# Interface variants of a minibinder against an S4 domain protein

The binder covered a surface of strands and adjoining loops on an RNA-binding S4 domain-containing protein from Pseudomonadota. Valine, isoleucine and leucine side chains lay there among charged and polar residues, facing the second and third helices of the 70-residue binder.

Target sequence: MRALSSSAWFAIGVAPLDVLERQRLDKWLWHARVVRARAQAAALVEAGYVRVNGLRQTSPGHPLRIADVLTIRLDGGIRILKITGFAERRGGSTVARALYDDLSDVSGGTGA

Starting binder sequence: QLEMEYKRALRELKEAIERGKKKFSKRELRQWKRITKRLEARFKAAEGNDKAERIAVRALEFLTDYIENQ

Computed backbone of the complex, before any changes:
């Protein structure tokens, strides 16, 4: 059994207290692969589909912090994601999944 | 206190889902019920960790607000 959150973060250089203590909302959504393109992230935010800690946030540049909780309305339904990390660059799906704890995931993972 | 907040948040979410049966698809309702069960499990698993417990309670509240304030 592997704890993906800590091992994946260490292997890819993501750290909770690293240089990146904050990251733009739109950049994070793109890095986390919530959307496919950076422009889609900005559009989603500007349209009012994203709440940060319960508050609707329409500024794509809004700075996120570790442990912020996002509520995101997407085509497949709502996602509720807790920020657990920031990356310097966009990685693959494994890297992206290390950036959050999906509080709404119904697939049954037992992660943190 | 946090246990009381949890029970209130859970009750309110379940009520919001019930009220939403007239407005939302069966698919959406199933998703919300599954998320509710996951959040219940996360709160119970977070016993002794106030920060994790509070995150689970807030997520319940955020889902309720989403359902009620599209």
């Amino acid at each position: 059994m592997r704890a993906l959150s800590s091992s994946a973060w260490f292997a890819i250089g993501v750290a909770p207290l690293d240089v990146l203590e904050r990251q733009r909302l739109d950049k994070w959504l793109w890095h986390a692969r919530v959307v496919r393109a950076r422009a889609q992230a900005a559009a989603l935010v500007e349209a009012g589909y994203v709440r940060v800690n319960g508050l609707r946030q329409t500024s794509p540049g809004h700075p996120l912090r570790i442990a912020d909780v996002l509520t995101i309305r997407l085509d497949g339904g709502i996602r509720i994601l807790k920020i657990t990390g920031f990356a310097e660059r966009r990685g693959g799906s494994t890297v992206a999944r290390a950036l959050y704890d999906d509080l709404s995931d119904v697939s049954g993972g037992t992660g943190a | 206190q946090l246990e009381m907040e949890y029970k209130r948040a859970l009750r309110e979410l379940k009520e919001a889902i019930e009220r939403g049966k007239k407005k939302f698809s069966k698919r959406e309702l199933r998703q919300w019920k599954r998320i509710t069960k996951r959040l219940e499990a996360r709160f119970k698993a977070a016993e002794g960790n106030d920060k994790a417990e509070r995150i689970a309670v807030r997520a319940l509240e955020f889902l309720t607000d989403y359902i009620e304030n599209q």

Binding was never measured, and all structures and outcomes described here were computed predictions. Each round mutated the running best, initially the starting design, and was compared with it.

## Contacts around target Leu103, Asp105 and the strands

Round 1 made Ile55Met in helix 3, where isoleucine had rested against target Lys82 and Leu103. The mutation rendered the binder less potent in the prediction and was dropped. The variant could not be placed reliably on the target, so a poor fit of the longer, more flexible methionine was only a possible explanation.

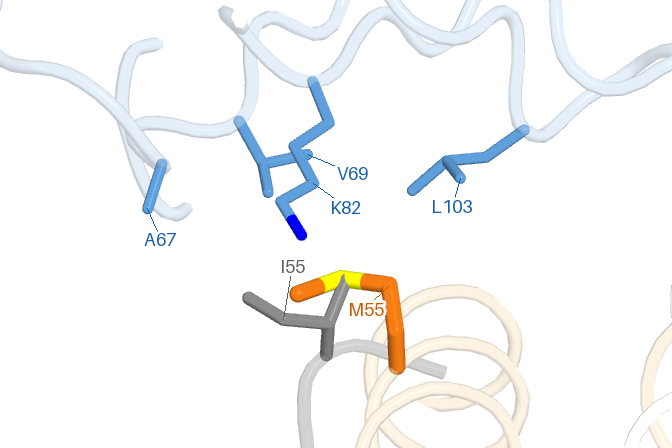
Ile55Met beside target Lys82 and Leu103, with the old side chain in gray, the new one in orange and target residues in blue. Throughout, dashed lines are the polar contacts of just the one model drawn; the discussion ignores those that don't recur across predictions.

Round 2 combined Arg38Thr, Ile55Val and Phe62Gln. In helix 2, Arg38 had hydrogen-bonded to the backbone of target Asp105. In helix 3, Ile55 had touched target Lys82 and Leu103, and Phe62 had covered target Asn53, Gly54 and Val69. The combination impaired predicted binding and was set aside. No dependable binding mode emerged, and the loss could not be assigned to any one mutation.

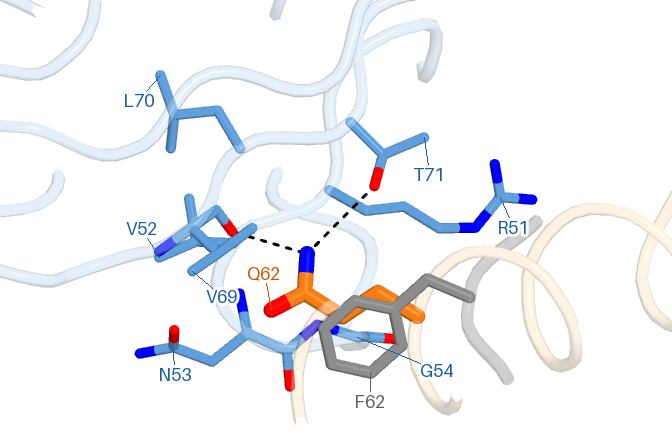
Phe62Gln with target Asn53, Gly54 and Val69.

Round 3 tested Arg38Ile alone, replacing the arginine that lay against target Asp105 and bonded to its backbone. With this mutation, the binder was expected to bind worse, and the starting design remained the running best. The variant's position on the target was uncertain, leaving no contacts to explain the result in this background.

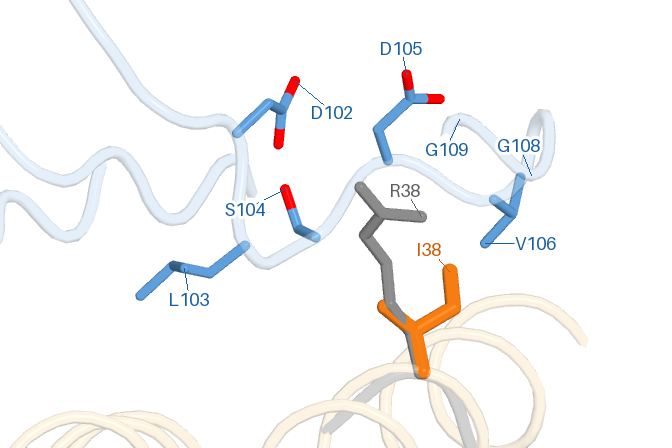
Arg38Ile, laid onto the earlier design's pose, near target Ser104, Asp105 and Val106.

Round 4 introduced Trp32Val in helix 2, where tryptophan had only grazed target Ile78. What we saw was tighter predicted binding, and the mutation was carried forward. Valine made no persistent target contact, so direct interactions did not explain the gain. Removing the very bulky indole may have let the helix settle more favorably.

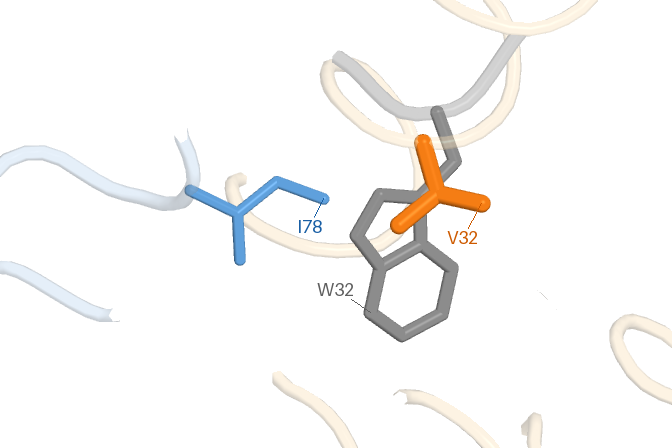
Trp32Val beside target Ile78.

Round 5 brought together Arg42Val, Phe62Thr and Leu63Ile. Arg42, in helix 2, had formed a salt bridge with target Asp101 and touched Leu103. Phe62 had covered target Asn53, Gly54 and Val69, while Leu63 had met target Ile80. These mutations rendered the modelled binder far less potent and were discarded. No reliable complex was obtained. Loss of the charge pair or altered hydrophobic packing could each have contributed.

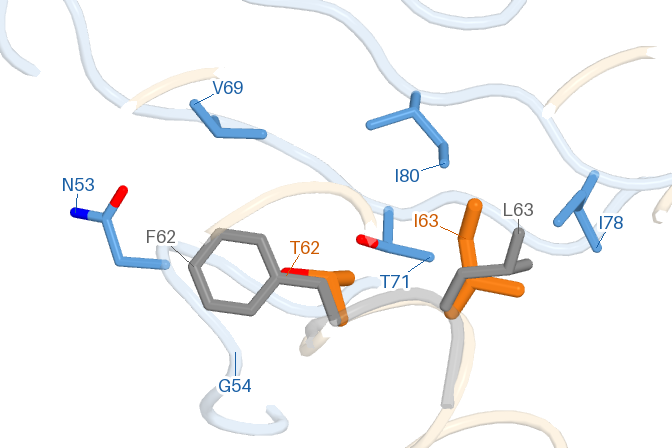
Phe62Thr and Leu63Ile, laid onto the earlier design's pose, with target Asn53, Gly54, Val69 and Ile80.

Round 6 made Ile55Thr, again replacing the isoleucine next to target Lys82 and Leu103. The mutation merited attention because it greatly improved predicted binding, and it joined Val32 in the running best. Threonine still touched both residues and added a hydrogen bond to Lys82, while binder Arg58 gained one to the backbone of target Ala67. Threonine probably suited this mixed site because it offered a methyl group for packing and a hydroxyl for the lysine, which isoleucine, methionine and valine lack.

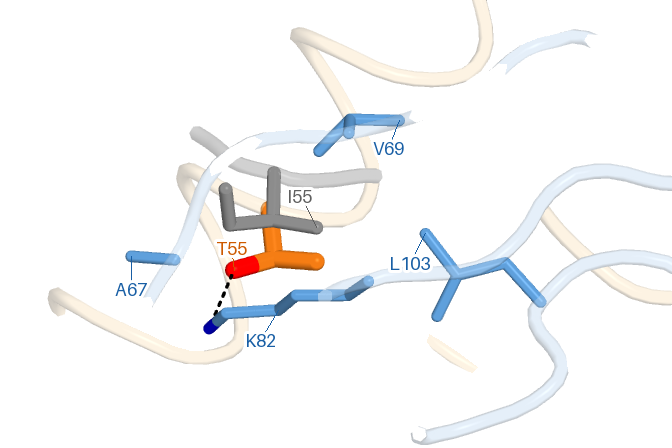
Ile55Thr among target Ala67, Val69, Lys82 and Leu103.

## The strand face and its borders

Round 7 tested Gln31Met in helix 2. Glutamine had lain against target Gly77 and Ile78 and hydrogen-bonded to the Ile78 backbone. With methionine there, the binder was predicted to bind worse, so Gln31 stayed. The packing survived but the hydrogen bond did not, suggesting that the exposed backbone favored an amide partner over a nonpolar chain of similar length.

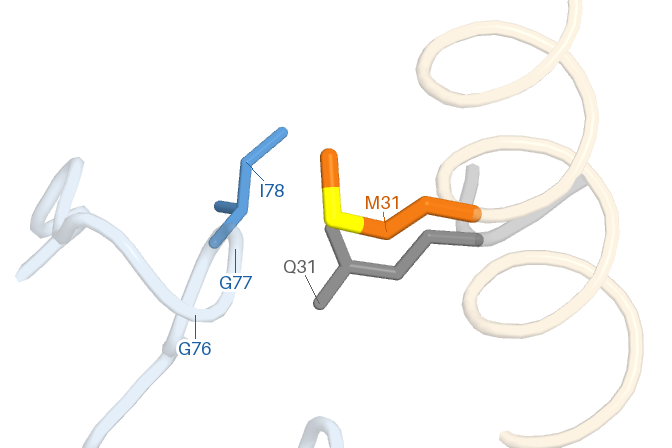
Gln31Met beside target Gly76, Gly77 and Ile78.

Round 8 introduced Phe62Asn, removing the ring that lay over target Asn53, Gly54 and Val69. The prediction showed much looser binding, and the mutation was not kept. Asparagine touched Asn53 and hydrogen-bonded to the backbones of Gly54 and Val69. Binder Arg58 came into contact with target Val69 and lost its bond to Ala67. In this background, the new polar contacts apparently did not make up for the ring's broad packing.

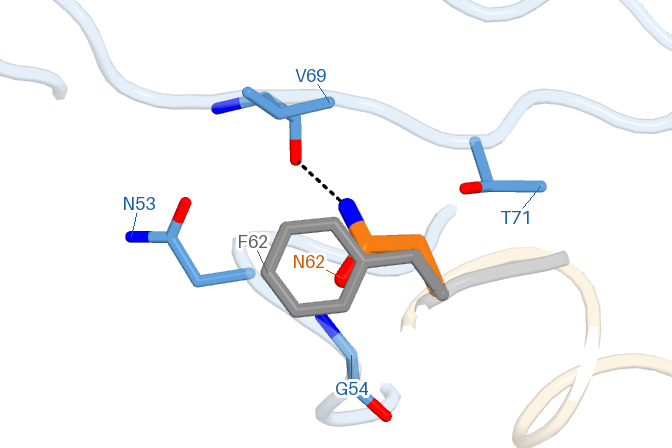
Phe62Asn with target Asn53, Gly54, Val69 and Thr71.

Round 9 combined Ile35Ser, Arg42Tyr and Arg58Val. In helix 2, Ile35 had touched target Ser104, and Arg42 had engaged target Asp101 and Leu103. In helix 3, Arg58 had hydrogen-bonded to target Asn53 and the Ala67 backbone. The set rendered predicted binding far weaker and was dropped. The variant had no well-defined placement. Removing both arginines' polar interactions was a plausible cost, although individual effects were not separated.

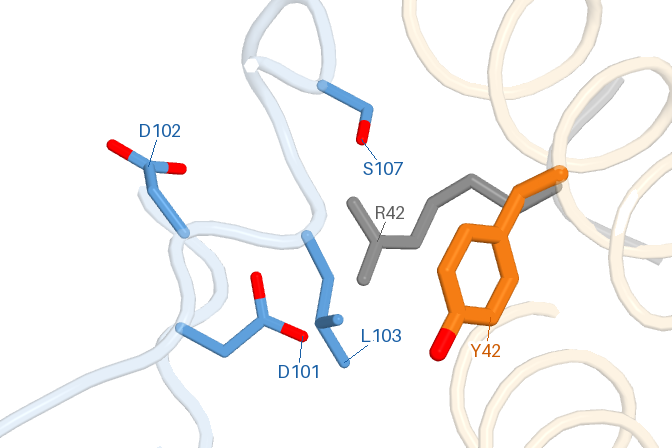
Arg42Tyr, laid onto the earlier design's pose, near target Asp101, Asp102 and Leu103.

Round 10 made Leu63Ser in helix 3, where leucine had rested on target Ile80. The mutation severely impaired computed binding, and Leu63 was retained. The complex was too uncertain for new contacts to be read, but a small polar serine would probably cover the hydrophobic isoleucine poorly.

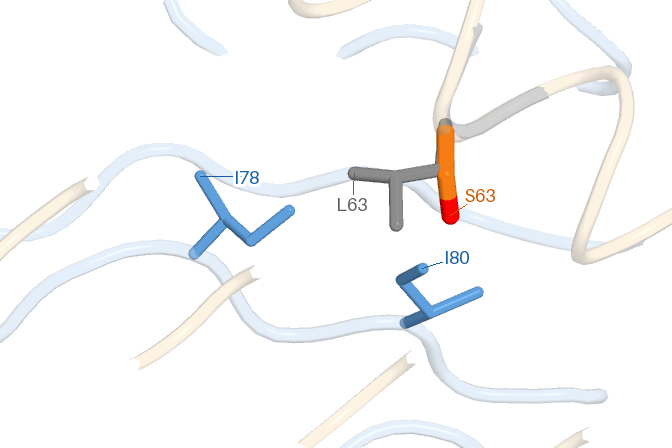
Leu63Ser near target Ile78 and Ile80.

## The Asp105 loop and the strand edges

Round 11 tested Arg38Gln. In the running best, Arg38 lay along target Asp105 and Val106 and hydrogen-bonded to the Ser104 backbone. With glutamine, the binder was expected to bind about equally well, and the running best was unchanged. Gln38 preserved the packing, while binder Arg34 and Arg42 gained hydrogen bonds to the backbones of target Ser104 and Asp102, respectively. These may have offset the bond that was lost.

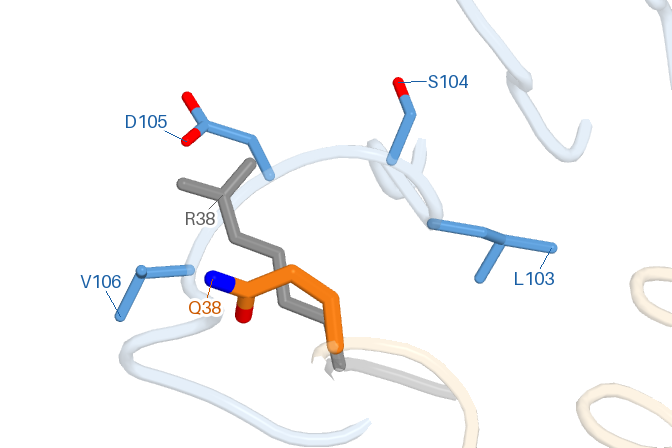
Arg38Gln alongside target Ser104, Asp105 and Val106.

Round 12 introduced Glu28Asp in helix 2, shortening a side chain that formed a salt bridge with target Arg73. What we saw was essentially steady predicted binding, and Glu28 stayed. Aspartate maintained the bridge, although binder Gln70 lost its hydrogen bond to the same arginine. Either acidic residue seemed adequate here.

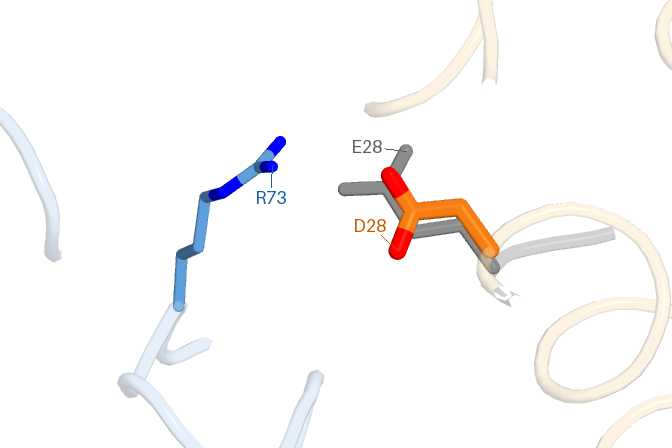
Glu28Asp beside target Arg73.

Round 13 made Phe62Ala, cutting back to a methyl group the side chain that covered target Asn53, Gly54 and Val69. The mutation rendered the binder far less potent in the model and was not adopted. Alanine only brushed target Thr71, and binder Arg58 again met target Val69. As with asparagine, losing the ring appeared costly when the rest of the sequence was unchanged.

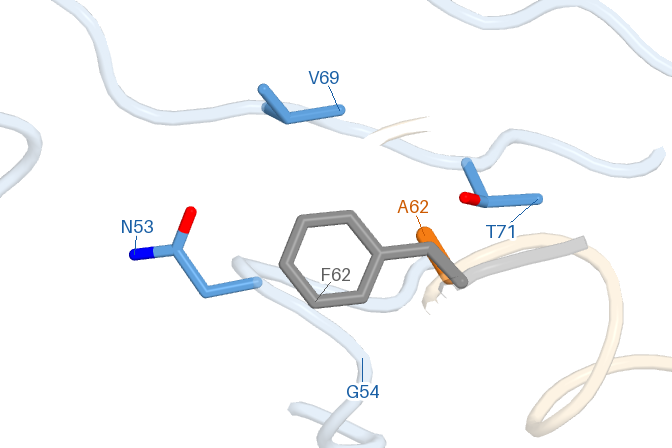
Phe62Ala with target Asn53, Gly54, Val69 and Thr71.

Round 14 tested Arg38Glu, reversing the charge of the residue that contacted target Ser104, Asp105 and Val106. The mutation merited attention because it sharply impaired predicted binding, and it was discarded. Glutamate still touched Asp105 and Val106. Binder Arg42 gained a bond to the backbone of target Asp102, while Arg58 lost its bond to target Ala67. Since neutral glutamine had been tolerated, repulsion from this aspartate-rich stretch was the likely cause.

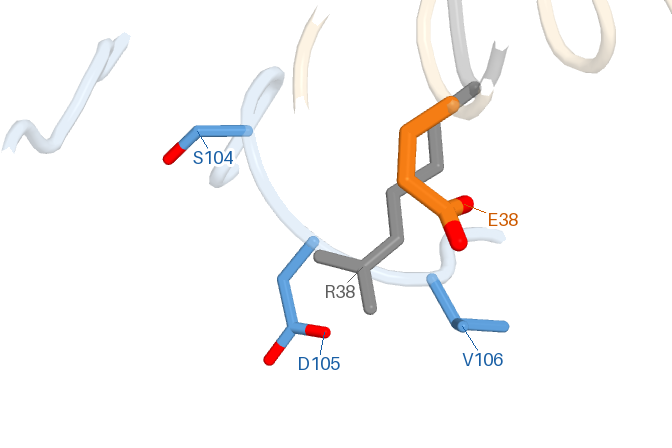
Arg38Glu alongside target Ser104, Asp105 and Val106.

Round 15 repeated Arg38Ile, now in a binder carrying Val32 and Thr55, where arginine bonded to the backbone of target Ser104 and lay against Asp105 and Val106. With the mutation made here, the binder was predicted to bind better, and it became the running best. Isoleucine nestled against all three residues, suggesting that nonpolar packing could replace the hydrogen bond. The opposite result in round 3 indicated that this benefit depended on one or both of the intervening mutations.

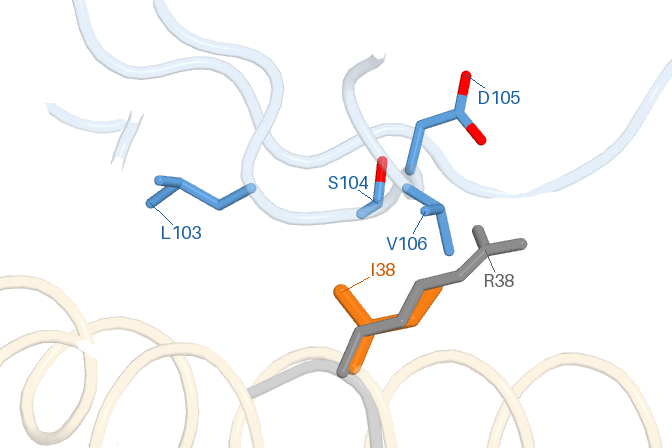
Arg38Ile with target Leu103, Ser104, Asp105 and Val106.

Round 16 combined Val32Phe, Ala59Gly and Phe62Ala. Val32 had scarcely reached target Ile78, Ala59 in helix 3 had skimmed target Ile80 and Leu103, and Phe62 had covered target Asn53, Gly54 and Val69. We saw tighter predicted binding, and all three mutations were kept.

Phe32 rested on target Ile78, whereas Gly59 remained marginal and Ala62 only grazed target Val69, Thr71 and Ile80. Binder Arg58 and Asp65 gained contact with target Val69 and Gly54, respectively. The salt bridge from Glu28 to target Arg73 disappeared, as did the packing of Ile38 on target Ser104 and of Arg42 on target Leu103. Because Phe62Ala alone had been strongly unfavorable, the mutations may have acted together to reseat the helices, and none could be credited individually.

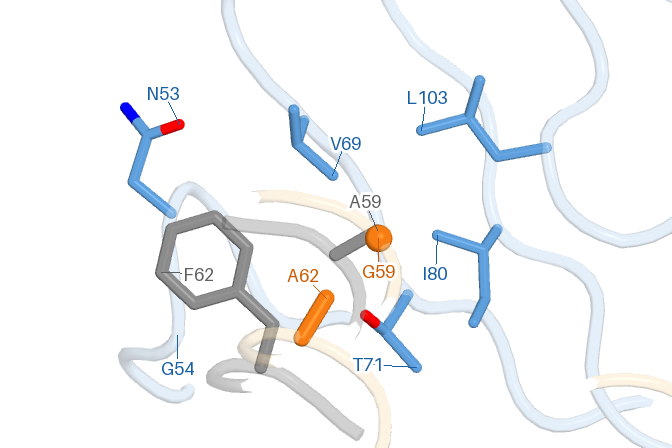
Phe62Ala and Ala59Gly with target Gly54, Val69, Thr71, Ile80 and Leu103.

## The whole interface

The round 16 variant was the best overall, with far better predicted binding than the start. It differed from that design by Trp32Phe, Arg38Ile, Ile55Thr, Ala59Gly and Phe62Ala.

Final binder sequence: QLEMEYKRALRELKEAIERGKKKFSKRELRQFKRITKILEARFKAAEGNDKAERTAVRGLEALTDYIENQ

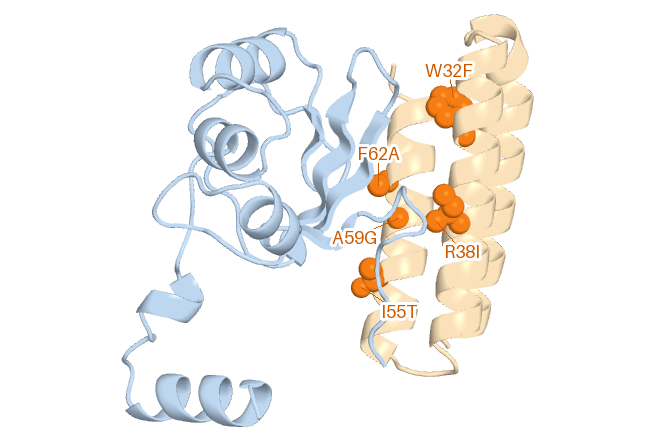
The final complex, with the target in pale blue, the binder in pale orange and side chains that differ from the start as orange spheres.

The predictions favored hydrophobic cover for target Ile78, Ile80 and Leu103, supplied by binder Phe32, Ile35, Leu39, Leu63 and Tyr66. Around this patch they favored well-placed polar groups, particularly a compact hydroxyl side chain at position 55 for target Lys82 and an amide at position 31 for the Ile78 backbone. Binder Arg42 paired with target Asp101, and Arg58 with target Asn53 and Ala67, although neither arginine was mutated alone. At position 38, isoleucine was preferred once Val32 and Thr55 were present.

The predictions disfavored an acidic residue at binder position 38, methionine at 31 or 55, and serine at 63. They also argued against removing the ring at position 62 on its own, since a small residue there was accepted only in the company of Phe32 and Gly59.